# Interface mutations in a nanobody against a Chloroflexota DUF503 protein

The starting design was a nanobody (VHH) directed at a DUF503 domain-containing protein from Chloroflexota. All structures and binding outcomes described here were predicted computationally, and none was measured.

Target sequence: MVIGACQITLHLPGCHSLKEKRQIVKSVVTRVRNQFSVAIAEVEELDRWQITKIGICYVSNDAQHAREVLDHARRYIEETRPDILITHAETEVFHW

Starting nanobody: QVQLQESGGGLVQAGGSLRLSCAASGRTSSIRTMAWFRQTPGKEREFVAAIKFGIGKPLYADSVKGRLTISRGNAKNTVSLQMNVLKPDDTAVYYCAAYRPSRDVADLYWGQGTQVTVSS

Co-folded model of the target and the binder:
Amino acid sequence: MVIGACQITLHLPGCHSLKEKRQIVKSVVTRVRNQFSVAIAEVEELDRWQITKIGICYVSNDAQHAREVLDHARRYIEETRPDILITHAETEVFHW
Amino acid sequence: QVQLQESGGGLVQAGGSLRLSCAASGRTSSIRTMAWFRQTPGKEREFVAAIKFGIGKPLYADSVKGRLTISRGNAKNTVSLQMNVLKPDDTAVYYCAAYRPSRDVADLYWGQGTQVTVSS
Repeated sequence: MVIGACQITLHLPGCHSLKEKRQIVKSVVTRVRNQFSVAIAEVEELDRWQITKIGICYVSNDAQHAREVLDHARRYIEETRPDILITHAETEVFHW
Repeated sequence: QVQLQESGGGLVQAGGSLRLSCAASGRTSSIRTMAWFRQTPGKEREFVAAIKFGIGKPLYADSVKGRLTISRGNAKNTVSLQMNVLKPDDTAVYYCAAYRPSRDVADLYWGQGTQVTVSS
């Protein structure tokens, strides 16, 4: 059994309030979850309005497939949200 | 494996202008975004402006909209930051950054920074 995990740091330069940030993050999380059938949540920077960290994980029997799904999820965010910057992303695969 | 070199910093009076430039070298073919951040002592680096190499408009921090303009330079993998109507609050070290994603790690490459000082 393989568990793929990805952490992505996003900058939200057009965001001016914590309420607005939560709406943006909820939209990103919901769209990625629906598009890729991954588990996804905001995991850090919950009190900051112009930065967030999203965690994504995916269960598979194939390490390469898990990496591909997580890579596609990251690129989906890049391509569908021109108003958001990715400043860091890290993927790790765990054999369990 | 990306090297960034900033230039154009200096001392300027409030209300004045400067133009910063940044050139990327090394493994530049997959750079997706170039950006400017700035930092004052004792504070975190602050986003200033970014330009995505695909389709999209440049992005700006609210504090610099209408005063600072990021653009692609004449040379490939070069960006500039035109800085107009400068204020003392714009005093900082300005860092060029490049986003070059890879499968397992996508991170920013950073230049060494260039000092901008705006005197009142």

Residues are numbered sequentially along each chain, without an antibody numbering scheme.

The nanobody's CDR3 lay along a target strand, with Asp104 and Ala106 pairing backbone to backbone with target Thr91 and Ala89. It also reached Arg67, Arg74 and Glu78 on a target helix. CDR2 met the target's Arg81–Ile84 loop and neighbouring Leu85. From the framework, Phe47 rested against target Pro13 and Leu85, while Glu44 and Asp62 engaged target Arg48 and His16, respectively.

## CDR2 and the paired strand

The variant combining K52H and A106Q ranked far worse than the starting design. Binder Lys52 had hydrogen-bonded to the backbone of target Arg81, Pro82 and Ile84, and Ala106 had paired with target Ala89. The variant could not be placed reliably, leaving the effect of each mutation unknown.

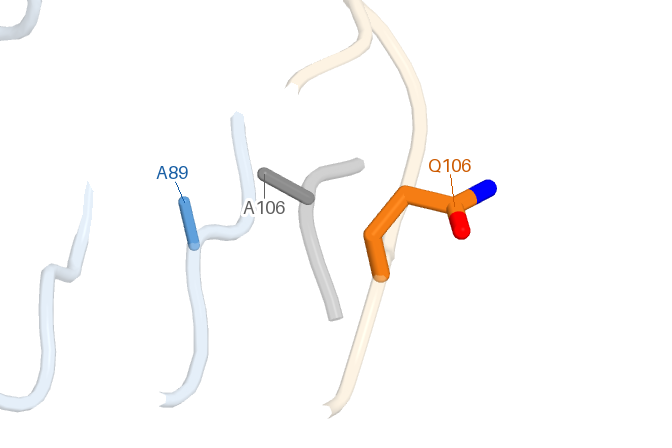
A106Q is shown beside target Ala89, with the old side chain in gray, the new one in orange and the target in blue. The close-ups each come from a single predicted structure, whose polar contacts are dashed; the text counts only contacts that most of the models share.

L59M with A106M also ranked far worse. Binder Leu59 had covered target Pro13, Asp83 and Leu85, and no dependable binding mode emerged after the change. A long side chain at position 106 may have crowded the strand pairing, although the loss of leucine could equally have been responsible.

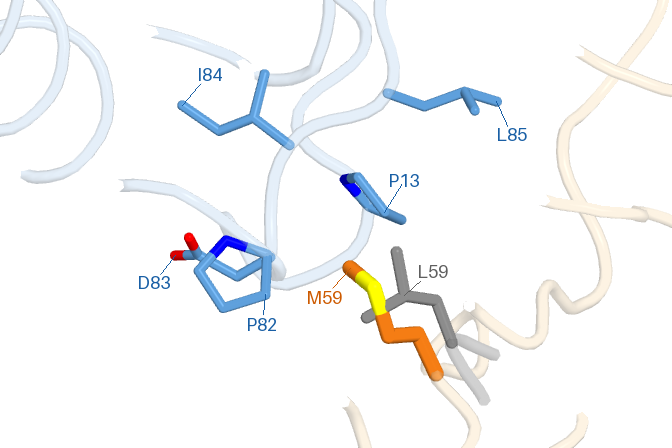
L59M is shown with target Pro13, Asp83 and Leu85.

Pairing K52Y with L108M left the ranking about the same, and neither was kept. Binder Tyr52 lay against target Pro82 and bonded only to that residue's backbone. Met108 retained leucine's contact with target Thr87, added a backbone bond to it and reached Leu85. These gains, with new contacts from binder Arg32 to target Glu78, may have offset the lost loop bonds.

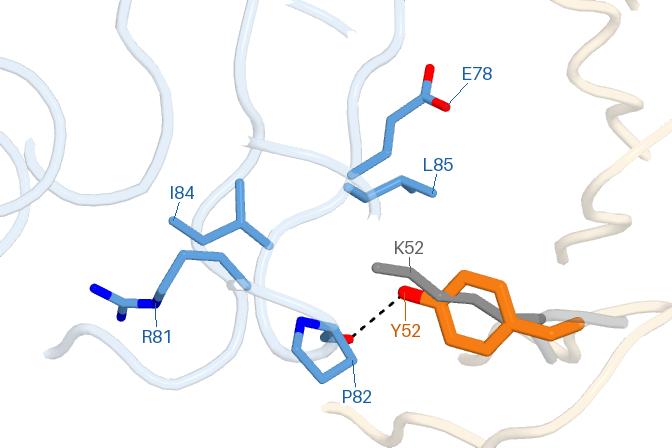
K52Y is shown with target Arg81, Pro82 and Ile84.

## CDR3 between helix and strand

With D104N and L108V, the design ranked far worse. Binder Asp104 had formed a salt bridge with target Arg67, and Leu108 had rested on target Thr87. The new complex was too uncertain to interpret, but removing the charge or shortening the hydrophobic side chain could have loosened CDR3.

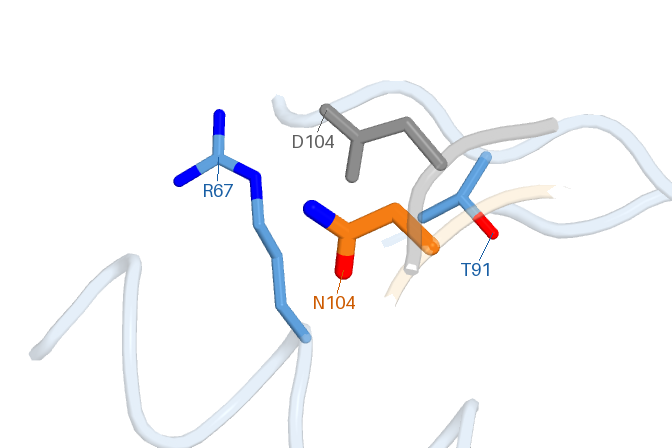
D104N is shown with target Arg67 and Thr91.

Y99K and R103F together ranked far worse. Binder Tyr99 had hydrogen-bonded to target Arg74 and Glu78, while Arg103 had lain against target Arg67. Lysine may have been repelled by Arg74, though without a credible pose neither mutation could be singled out.

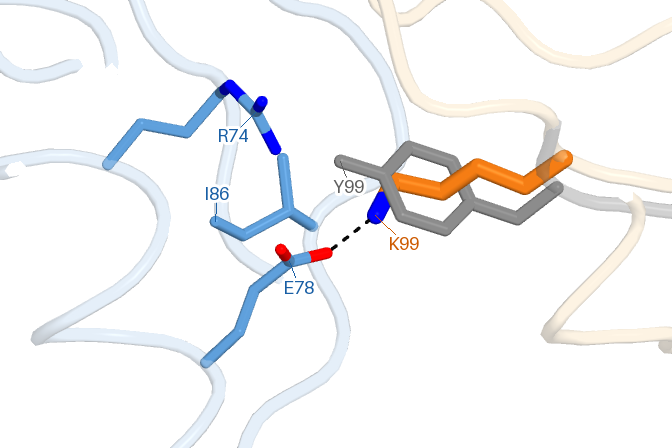
Y99K is shown with target Arg74, Glu78 and Ile86.

The variant carrying R103M and D104E ranked roughly level with the starting design, which remained the best design so far. Binder Glu104 preserved both the salt bridge to target Arg67 and the backbone bond to Thr91, while Met103 touched target Asp71 as well as Arg67. Position 104 therefore appeared to accommodate either acidic side chain.

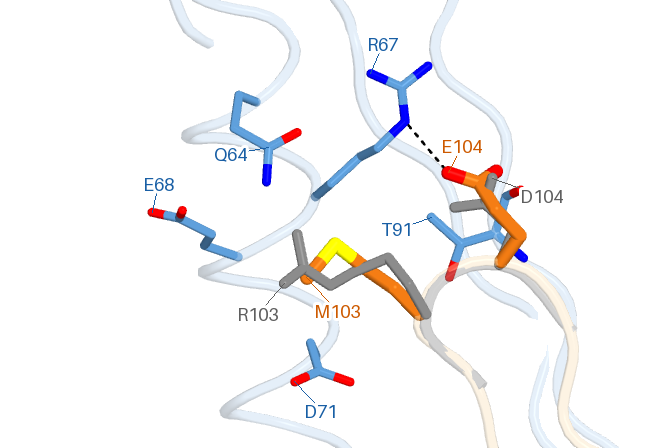
R103M and D104E are shown with target Arg67, Asp71 and Thr91.

Y99Q with A106V ranked better and became the best design so far. Binder Gln99 exchanged tyrosine's helix contacts for a hydrogen bond to the backbone of target Ile86. Val106 kept the pairing with target Ala89 and added packing against Arg74, Ile86 and Ala89, while the backbone of binder Ser102 gained a bond to Arg74. Valine is compact and favours strand geometry, which plausibly suited this site, but its contribution was not isolated.

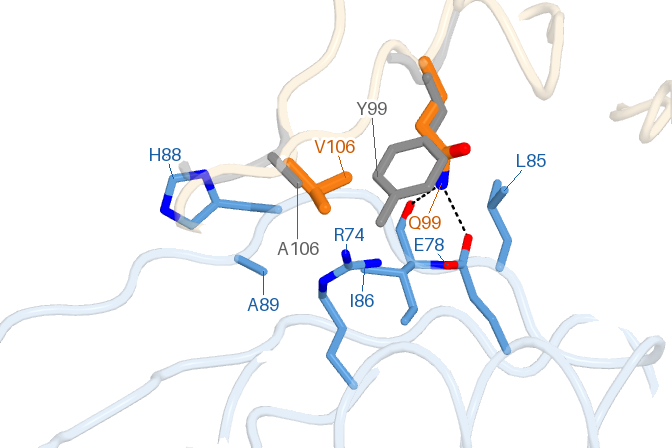
A106V and Y99Q are shown with target Arg74, Glu78, Ile86 and Ala89.

Adding S102R and L108N to that design made it rank far worse. Binder Arg102 lost the backbone bond to target Arg74 and found no lasting partner, and Asn108 only grazed Thr87. Extra positive charge near an arginine-rich helix, or a polar group in place of leucine's hydrophobic surface, may have been unfavourable.

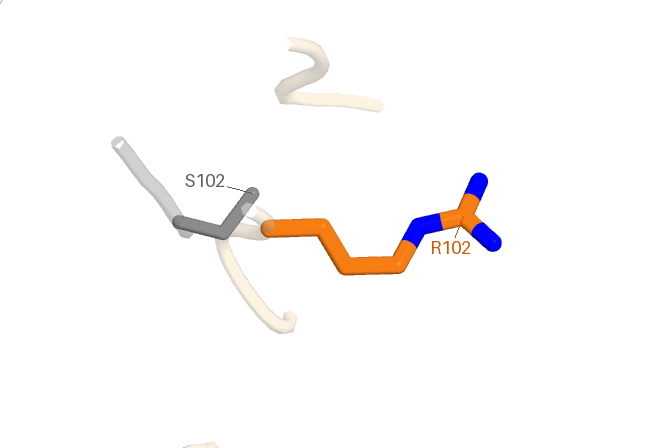
S102R is shown with no target residue near enough to be drawn.

A variant with S102T and D107E ranked better, and both mutations were carried forward. Binder Thr102 retained the backbone bond to target Arg74. Asp107 had by then only brushed target Thr87 and His88, and Glu107 brushed Thr87 alone. The contacts did not explain the improvement.

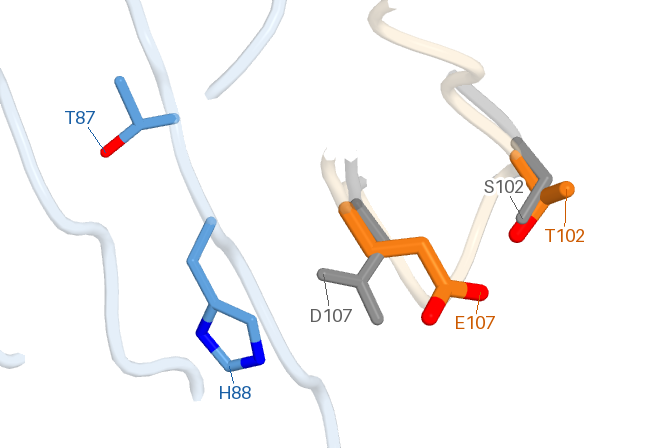
S102T and D107E are shown with target Thr87 and His88.

## The target loops and the helix face

K52W combined with R103H ranked far worse than the best design so far. There, binder Lys52 had formed a salt bridge with target Glu78 and bonded to the Pro82 and Ile84 backbone. Arg103 had bonded to target Gln64 and lain against Arg67 and Asp71. The variant had no trustworthy placement; its rings may have been unable to reproduce the contacts of those long, flexible side chains.

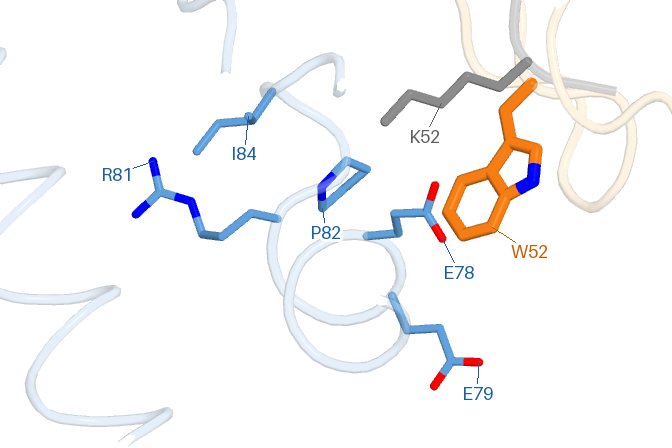
K52W is shown with target Glu78, Pro82 and Ile84.

The L59P and P101V variant ranked worse. Binder Pro59 barely reached target Pro13 and Asp83, which leucine had covered, while Val101 remained as marginal to target Arg74 as proline had been. The Lys52 salt bridge and Thr102 backbone bond to the target also disappeared. Proline's short, rigid ring may have cost packing and shifted CDR2.

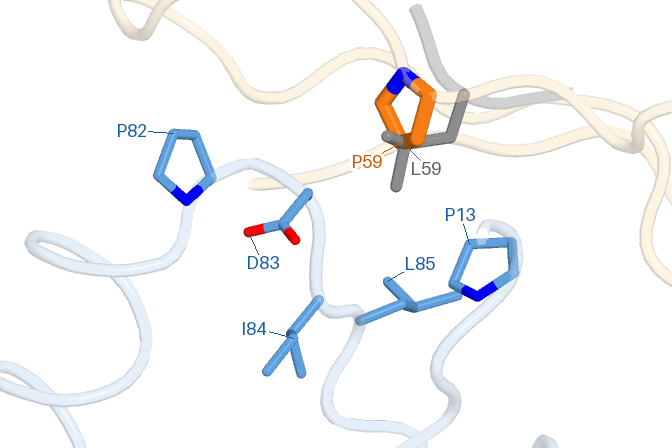
L59P is shown with target Pro13, Pro82 and Asp83.

Introducing L59R and D104N produced a design that ranked far worse. No convincing complex was predicted. One mutation put a charge where binder Leu59 had met target Pro13 and Asp83, and the other removed the charge facing target Arg67. This second setback involving Asn104 was consistent with a need for the salt bridge, although the mutation was never tested alone.

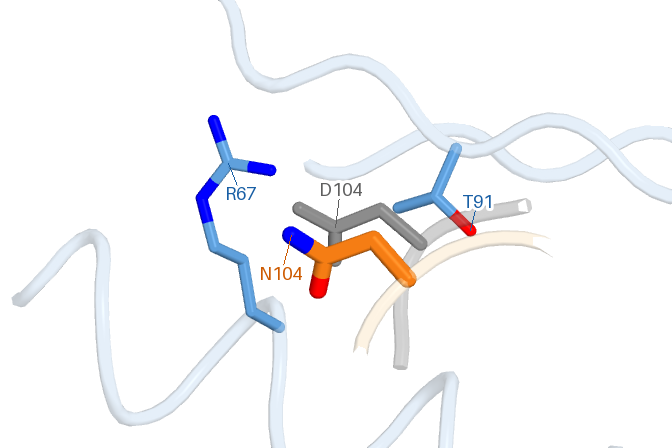
D104N is shown beside target Arg67 and Thr91.

A50F with R103Y ranked far worse. Binder Phe50 spread across target Asp83, Ile84 and Leu85, where alanine had scarcely touched Leu85, and Tyr103 kept arginine's contacts with target Gln64, Arg67 and Asp71. However, binder Thr33 lost its packing on Leu85, and Thr102 its bond to Arg74. The added bulk may have displaced neighbours, but the contacts did not fully account for so large a drop.

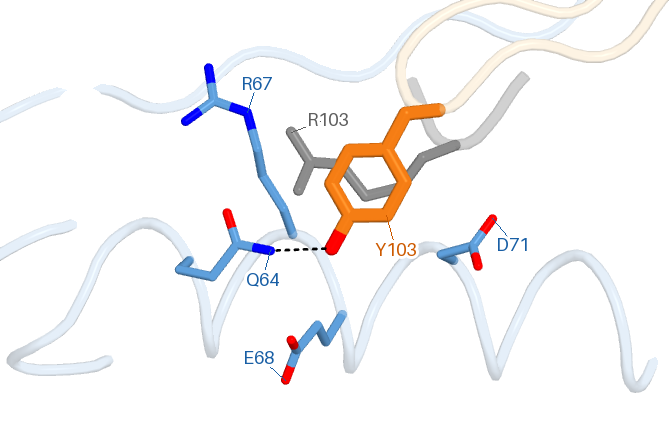
R103Y is shown with target Gln64, Arg67 and Asp71.

When L59Y was paired with R103F, the variant again ranked far worse. Its position on the target was unresolved. Tyrosine may have been too large for leucine's place against target Pro13 and Asp83, and phenylalanine's side chain could not replace arginine's hydrogen bond to target Gln64.

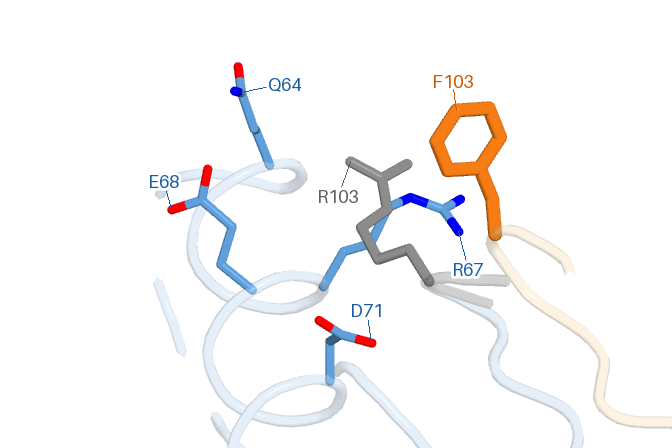
R103F is shown with target Gln64, Arg67 and Asp71.

## The rim around target Pro82 and Leu85

K57Y with P101V ranked better and became the best design so far. Binder Lys57 had made no consistent target contact, whereas Tyr57 settled against Pro82. Position 101 still only skimmed target Arg74. Aromatic rings pack well against proline, making Tyr57 the likelier contributor, though the mutations were not separated.

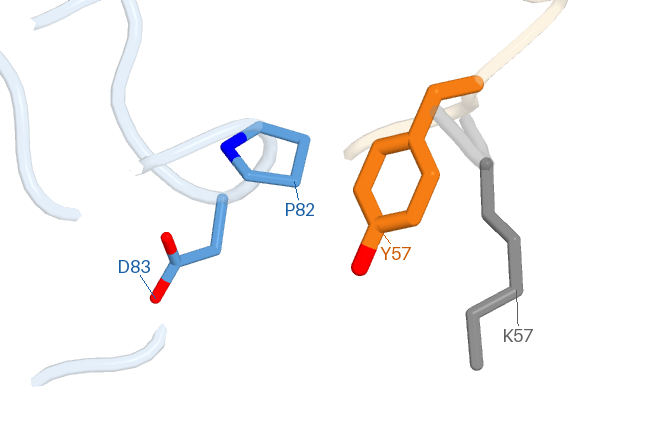
K57Y is shown with target Pro82 and Asp83.

The addition of T33A and G56N ranked better still, and both were retained. Binder Ala33 gave up most of threonine's contact with target Leu85, which binder Lys52 now packed against. Neither glycine nor asparagine at position 56 steadily touched the target. The smaller residue at 33 may have made room for Lys52, but the contacts offered no firm explanation.

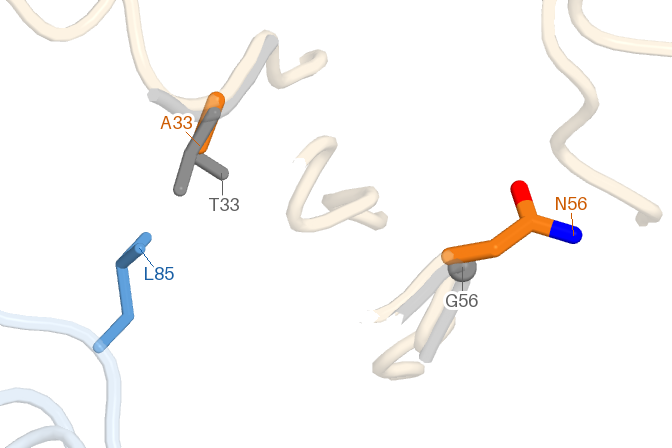
T33A and G56N are shown with target Leu85.

## The complete interface

The best design overall carried T33A, G56N, K57Y, Y99Q, P101V, S102T, A106V and D107E. It ranked far better than the starting design, and its interface was predicted with confidence.

Final nanobody: QVQLQESGGGLVQAGGSLRLSCAASGRTSSIRAMAWFRQTPGKEREFVAAIKFGINYPLYADSVKGRLTISRGNAKNTVSLQMNVLKPDDTAVYYCAAQRVTRDVVELYWGQGTQVTVSS

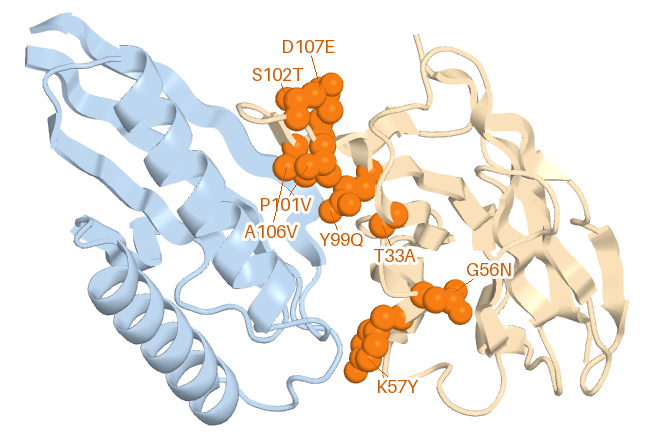
The final complex is shown with the target in pale blue, the binder in pale orange and the side chains that differ from the start as orange spheres.

The predictions favoured a CDR3 paired with the target strand at Ala89 and Thr91. This went with an acidic residue at binder position 104 facing target Arg67, a compact hydrophobic valine at 106, glutamine at 99 bonding to the target backbone, and leucine or methionine at 108 against target Thr87. In CDR2, they favoured Lys52 linking target Glu78 and the loop backbone, Tyr57 on target Pro82, and Leu59 joining framework Phe47 around target Leu85.

Poorly ranked variants carried replacements of binder Leu59, aromatic residues at 103, asparagine at 104, long side chains at 106, or valine or asparagine at 108. Because mutations always came in pairs, these were patterns to avoid rather than established effects of single residues.